Q: The target is a cyclophilin-like domain-containing protein from Bacillota: MKKIIILLCLVLLMTGCTKTSDEPTNESNENATENINTEDKKMQIEVKGNGKMIVYELNDSQAAKDLYAQLPLSMEVENFSTNEKVFYPPQKLNTQNTPLANADIGTLAYYSPWGDVVMFYDYFGKGGQLYELGLAISGQESIELLSGTIVITIKE
The starting antibody Fv, with heavy (HC) and light (LC) chains each numbered sequentially, is: VH: EVQLVESGGGLVQPGGSLRLSCATSGFILRNSVMSWVRQAPGKGLVWIGEVNMRSGVINYTPSLKDQFTISRDNAKNTLYLQMNSLRAEDTAVYYCTRSDLSFIIGRGPPFDYWGQGTLVTVSS VL: DIQMTQSPSSLSASVGDRVTITCRASQDVDDGLNWYQQKPGKAPKLLIYYADNLLSGVPSRFSGSGSGTDFTFTISSLQPEDIATYYCQQGYLVPLTFGQGTKLEIK

A: Every structure and binding effect here is computed, not measured.

Q: Would HC N52->S hurt how this binder sticks to the target?

A: No, likely no real effect is the prediction. In CDR-H2, serine rests against target W114 as asparagine does, suggesting either small polar side chain serves. The binder moves, bringing HC M53 against W114 too. The starting design remains the baseline.

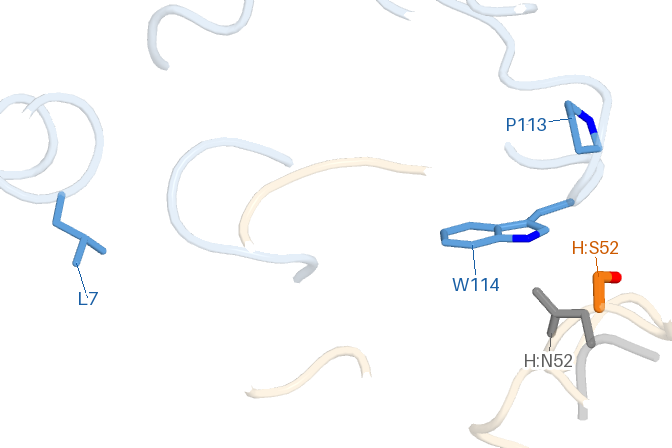
HC N52->S near target P113 and W114, with the old side chain gray, the new one orange and target residues blue. Throughout, dashed lines are the polar contacts of just the one model drawn; the discussion ignores those that don't recur across predictions.

Q: Does HC S55->T/LC V94->P strengthen or weaken the complex?

A: It's predicted to weaken it greatly, leaving no reliable placement. HC S55 in CDR-H2 normally meets target Y88 and hydrogen-bonds to W114's backbone, while LC V94 in CDR-L3 touches target P113 and bonds to Q129 through its backbone. Proline's missing amide hydrogen could matter, but neither edit is isolated.

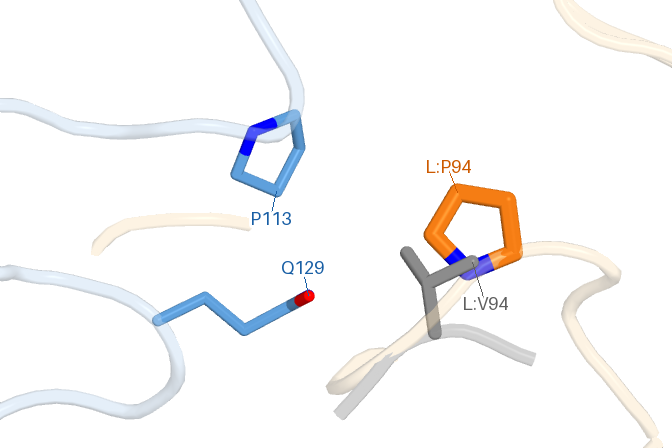
LC V94->P with target P113 and Q129.

Q: Does the HC R54->N/LC Y92->V variant enhance binding?

A: No, predicted binding drops sharply, with no dependable docking. CDR-H2 loses the charge pairing with target E78. CDR-L3 loses a tyrosine that lies over target G127 and G128 and hydrogen-bonds to the latter's backbone. Either loss could be responsible.

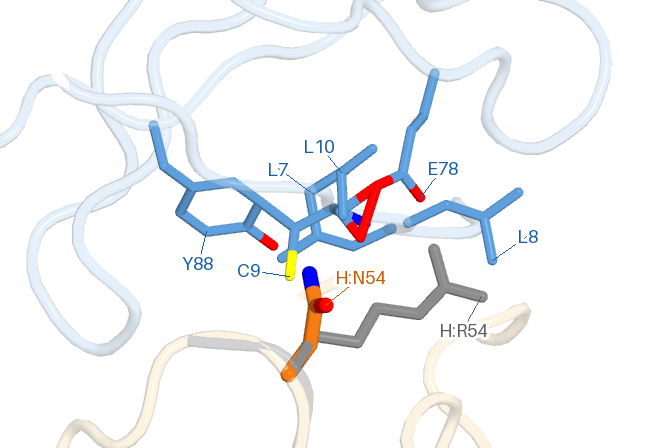
HC R54->N, overlaid on the earlier pose, with target residues including E78 and Y88.

Q: Is HC N52->F/HC G106->F likely to hurt the interaction?

A: Yes, badly, by prediction; no convincing complex forms. In the baseline, HC N52 meets target W114, and HC G106 in CDR-H3 bonds backbone to backbone with target G128. A ring might crowd either spot, but this pair can't show which.

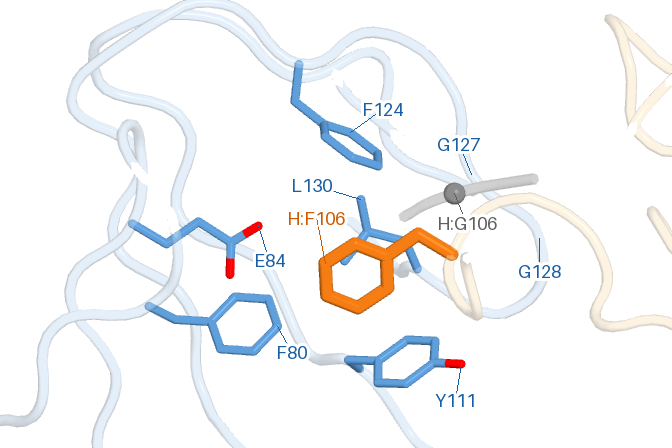
HC G106->F with target residues including F80, Y111, F124 and G128.

Q: Would one anticipate HC N31->V/HC S55->I/LC D30->A to bind less well than the baseline?

A: No, comparable binding is predicted. HC 31 in CDR-H1 makes no lasting contact either way, and LC 30 in CDR-L1 only grazes target K126. HC I55 trades serine's hydrogen bond for nonpolar contact with target W114, keeping Y88. The binder resettles and HC R30 loses its salt bridge to target E78, so gains and losses may cancel.

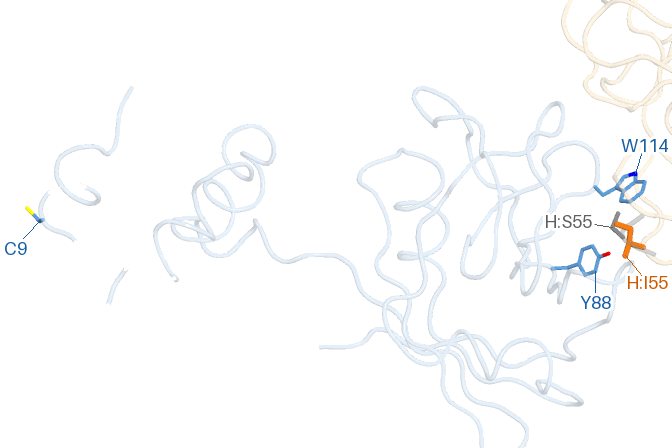
HC S55->I with target C9, Y88 and W114.

Q: Would HC G106->K hurt binding?

A: No, it's predicted to help, and becomes the baseline. Glycine's backbone bond to target G128 goes, and lysine only brushes target F80. The benefit may be indirect: the binder repositions, HC R54 lies against target E78, and HC I105's backbone hydrogen-bonds to target S81.

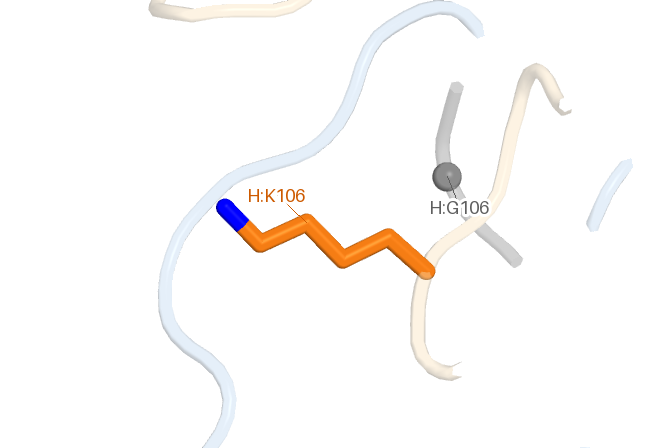
HC G106->K, with the old binder overlaid on the new pose and no target residue near enough to draw.

Q: Does LC L93->E strengthen or weaken the complex?

A: Neither, in the prediction, so the baseline stands. In CDR-L3, leucine touches target G128 and Q129, and glutamate keeps only Q129. This spot seems to tolerate a charge.

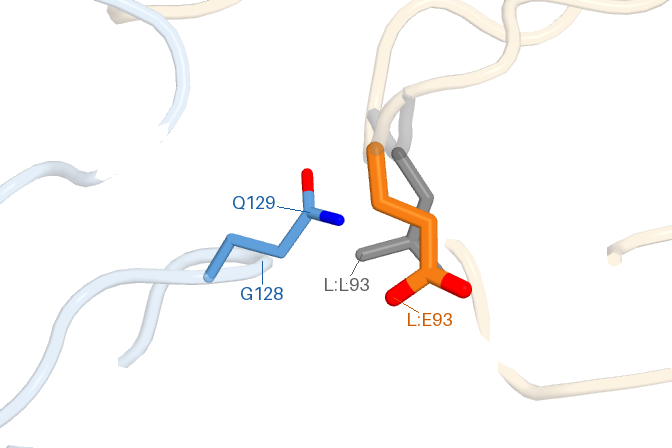
LC L93->E with target G128 and Q129.

Q: Does HC R30->H/HC N59->F enhance binding?

A: No, predicted binding is much reduced. In CDR-H1, histidine makes no lasting contact where arginine pairs with target E78. In CDR-H2, phenylalanine touches target P113 but cannot keep asparagine's hydrogen bond to its backbone. The binder also moves. Those polar losses plausibly matter, though their shares are unknown.

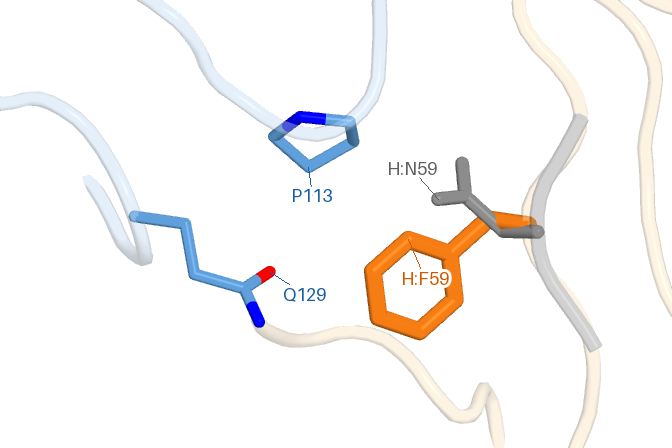
HC N59->F with target P113 and Q129.

Q: Is HC G108->K likely to hurt the interaction?

A: Yes, it's predicted to hurt. This CDR-H3 glycine skims target Y111 and W114, whereas lysine presses against Y111. HC L101 gains target F80, but HC R54 leaves target Y88 and HC I105 loses its bond to S81. The added bulk may disturb the loop's fit.

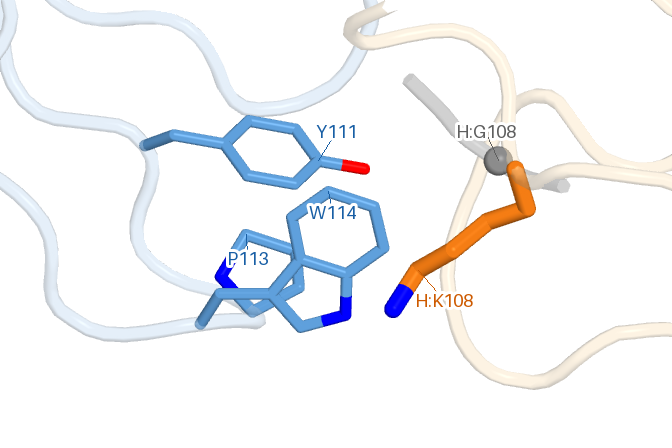
HC G108->K with target Y111, P113 and W114.

Q: Would one anticipate HC R54->W/HC S55->W to bind less well?

A: Yes, weaker binding is predicted. HC W55 spreads across target F80, V86, Y88 and W114, but without serine's hydrogen bond. The binder shifts, and both HC 54 and HC R30 lose their salt bridges to target E78. Extra hydrophobic contact apparently doesn't repay those losses.

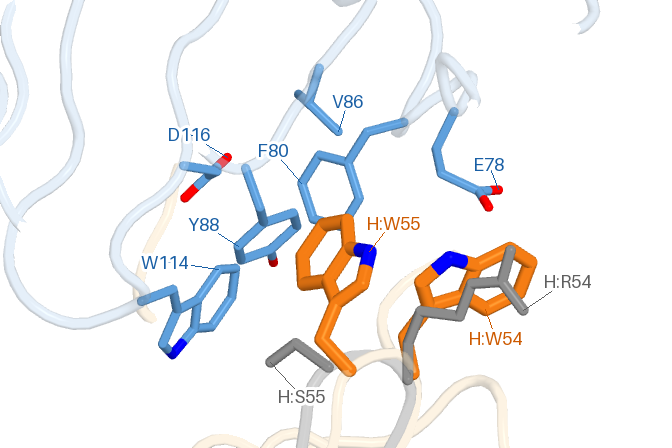
HC R54->W/HC S55->W, with the old binder overlaid on the new pose, near target E78, F80, Y88 and W114.

Q: Would HC V33->L/HC E50->D/HC R107->I hurt binding?

A: Yes, it's predicted to. HC 33 in CDR-H1 loosens against target W114, and HC 50 in CDR-H2 loses its faint touch on P113 and W114. In CDR-H3, HC R107 lies among target F80, Y111 and W114 and salt-bridges to E84 and D116; isoleucine meets only target K3. HC K106 picks up E84 as the binder shifts, perhaps a partial substitute. No edit can be singled out.

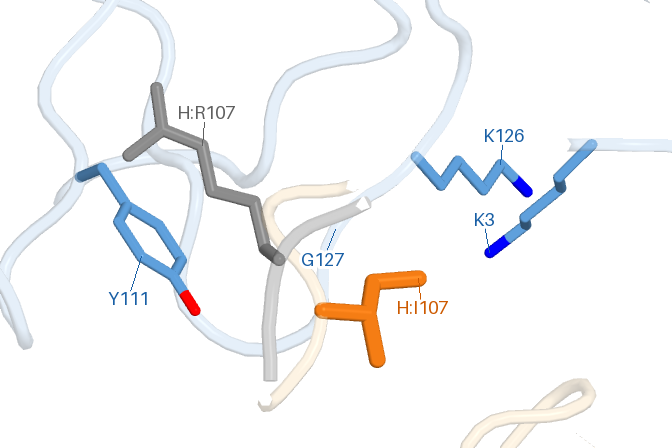
HC R107->I, with the old binder overlaid on the new pose, near target K3, Y111, K126 and G127.

Q: Does HC N52->F/LC L93->V strengthen or weaken the complex?

A: It's predicted to strengthen it greatly, and both edits join the baseline. HC F52 reaches target Y88 as well as W114, plausibly a good aromatic match, while LC V93 keeps leucine's partners, target G128 and Q129. HC I105 trades target S81 for F80. Credit can't be divided, but the earlier result with HC F52 may reflect HC F106 or the different background.

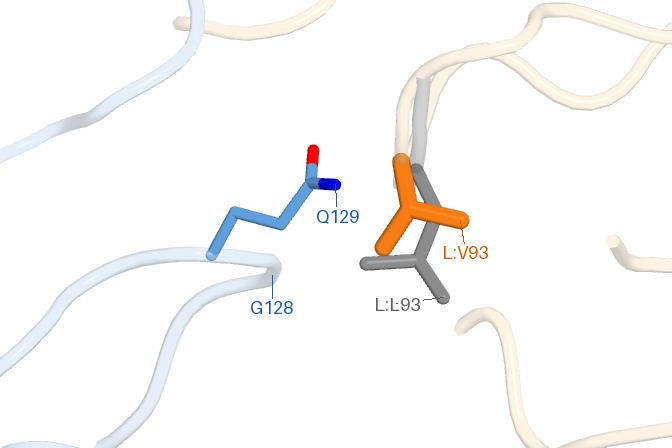
LC L93->V, with the old binder overlaid on the new pose, near target G128 and Q129.

Q: Does the HC L101->K variant enhance binding?

A: No, predicted binding falls steeply, and no trustworthy arrangement emerges. This CDR-H3 leucine sits against target W114. Burying a charge in that hydrophobic patch is probably costly.

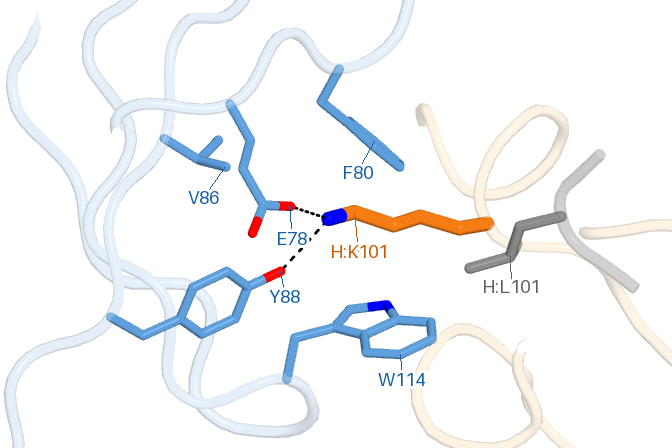
HC L101->K with target residues including F80, Y88 and W114.

Q: Is HC L101->R/HC G108->A/LC Y50->K likely to hurt the interaction?

A: Yes, severely, by prediction, with no reliable docking. A positive charge again replaces the leucine beside target W114, echoing lysine's result. Still, HC G108 skims target Y111 and W114, and LC Y50 in CDR-L2 has no stable contact but could support the loops, so those edits may contribute.

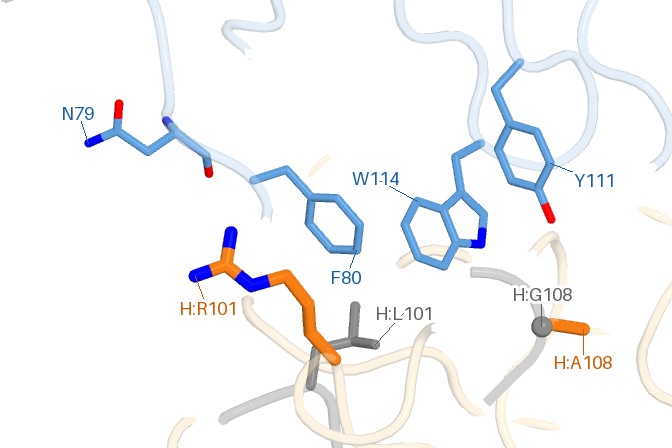
HC L101->R/HC G108->A, overlaid on the earlier pose, with target N79, F80, Y111 and W114.

Q: Would one anticipate HC M34->I/HC S55->N/HC P109->E to bind less well?

A: No, better binding is predicted, and all three carry forward. HC 34 in CDR-H1 stays off the target, and HC N55 preserves serine's contacts. In CDR-H3, HC E109 lies against target W114 and hydrogen-bonds to it, where proline only grazes it. The binder shifts, adding hydrogen bonds from HC R54 to target Y88 and N79's backbone, while HC L101 replaces HC I105 and R107 at target F80. The polar gains may explain it, but no edit is isolated.

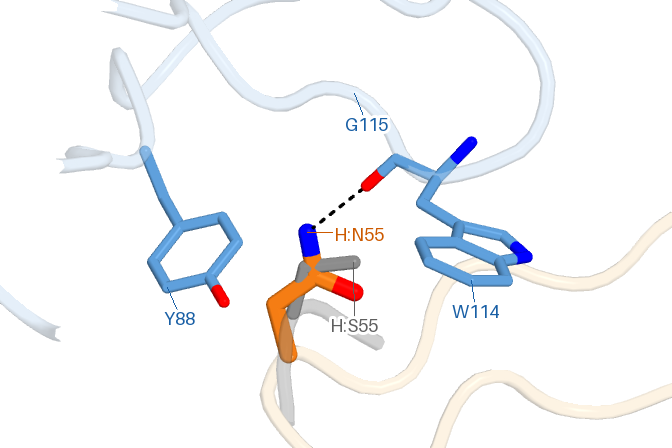
HC S55->N with target Y88, W114 and G115.

Q: Which design is best overall?

A: That variant, predicted to bind far better than the start. It carries HC M34->I/N52->F/S55->N/G106->K/P109->E and LC L93->V: VH: EVQLVESGGGLVQPGGSLRLSCATSGFILRNSVISWVRQAPGKGLVWIGEVFMRNGVINYTPSLKDQFTISRDNAKNTLYLQMNSLRAEDTAVYYCTRSDLSFIIKRGEPFDYWGQGTLVTVSS VL: DIQMTQSPSSLSASVGDRVTITCRASQDVDDGLNWYQQKPGKAPKLLIYYADNLLSGVPSRFSGSGSGTDFTFTISSLQPEDIATYYCQQGYVVPLTFGQGTKLEIK

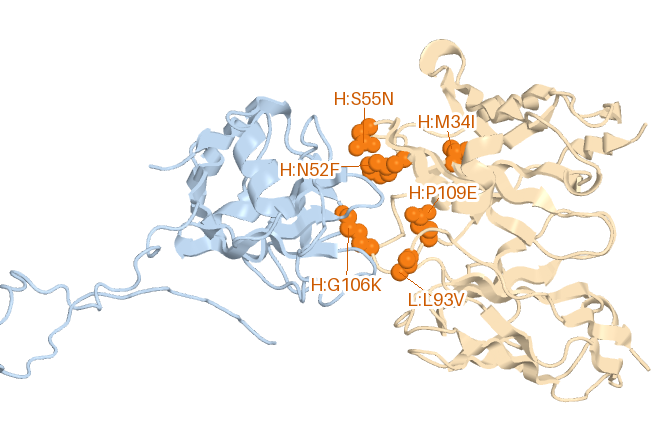
The final complex, target pale blue and binder pale orange, with side chains that differ from the start as orange spheres.

Q: What does this target want from a binder?

A: The predictions favor a largely hydrophobic pocket around target W114, built from HC V33, F52, V57, L101 and I104, with HC E109 adding a hydrogen bond. They favor positive charges facing the target's acids: HC R30 and R54 at E78, and HC K106, in the final model, at E84 and D116. Small polar residues at HC 55 and 59 bond to the target backbone at W114 and P113, while LC Y92, V93 and V94 cover the target's G127 to Q129 loop.

They disfavor lysine at HC 101 or 108, and probably arginine at HC 101. On the weaker evidence of combined edits, they also disfavor removing the arginines at HC 30, 54 or 107, or placing phenylalanine at HC 59 or 106 or proline at LC 94.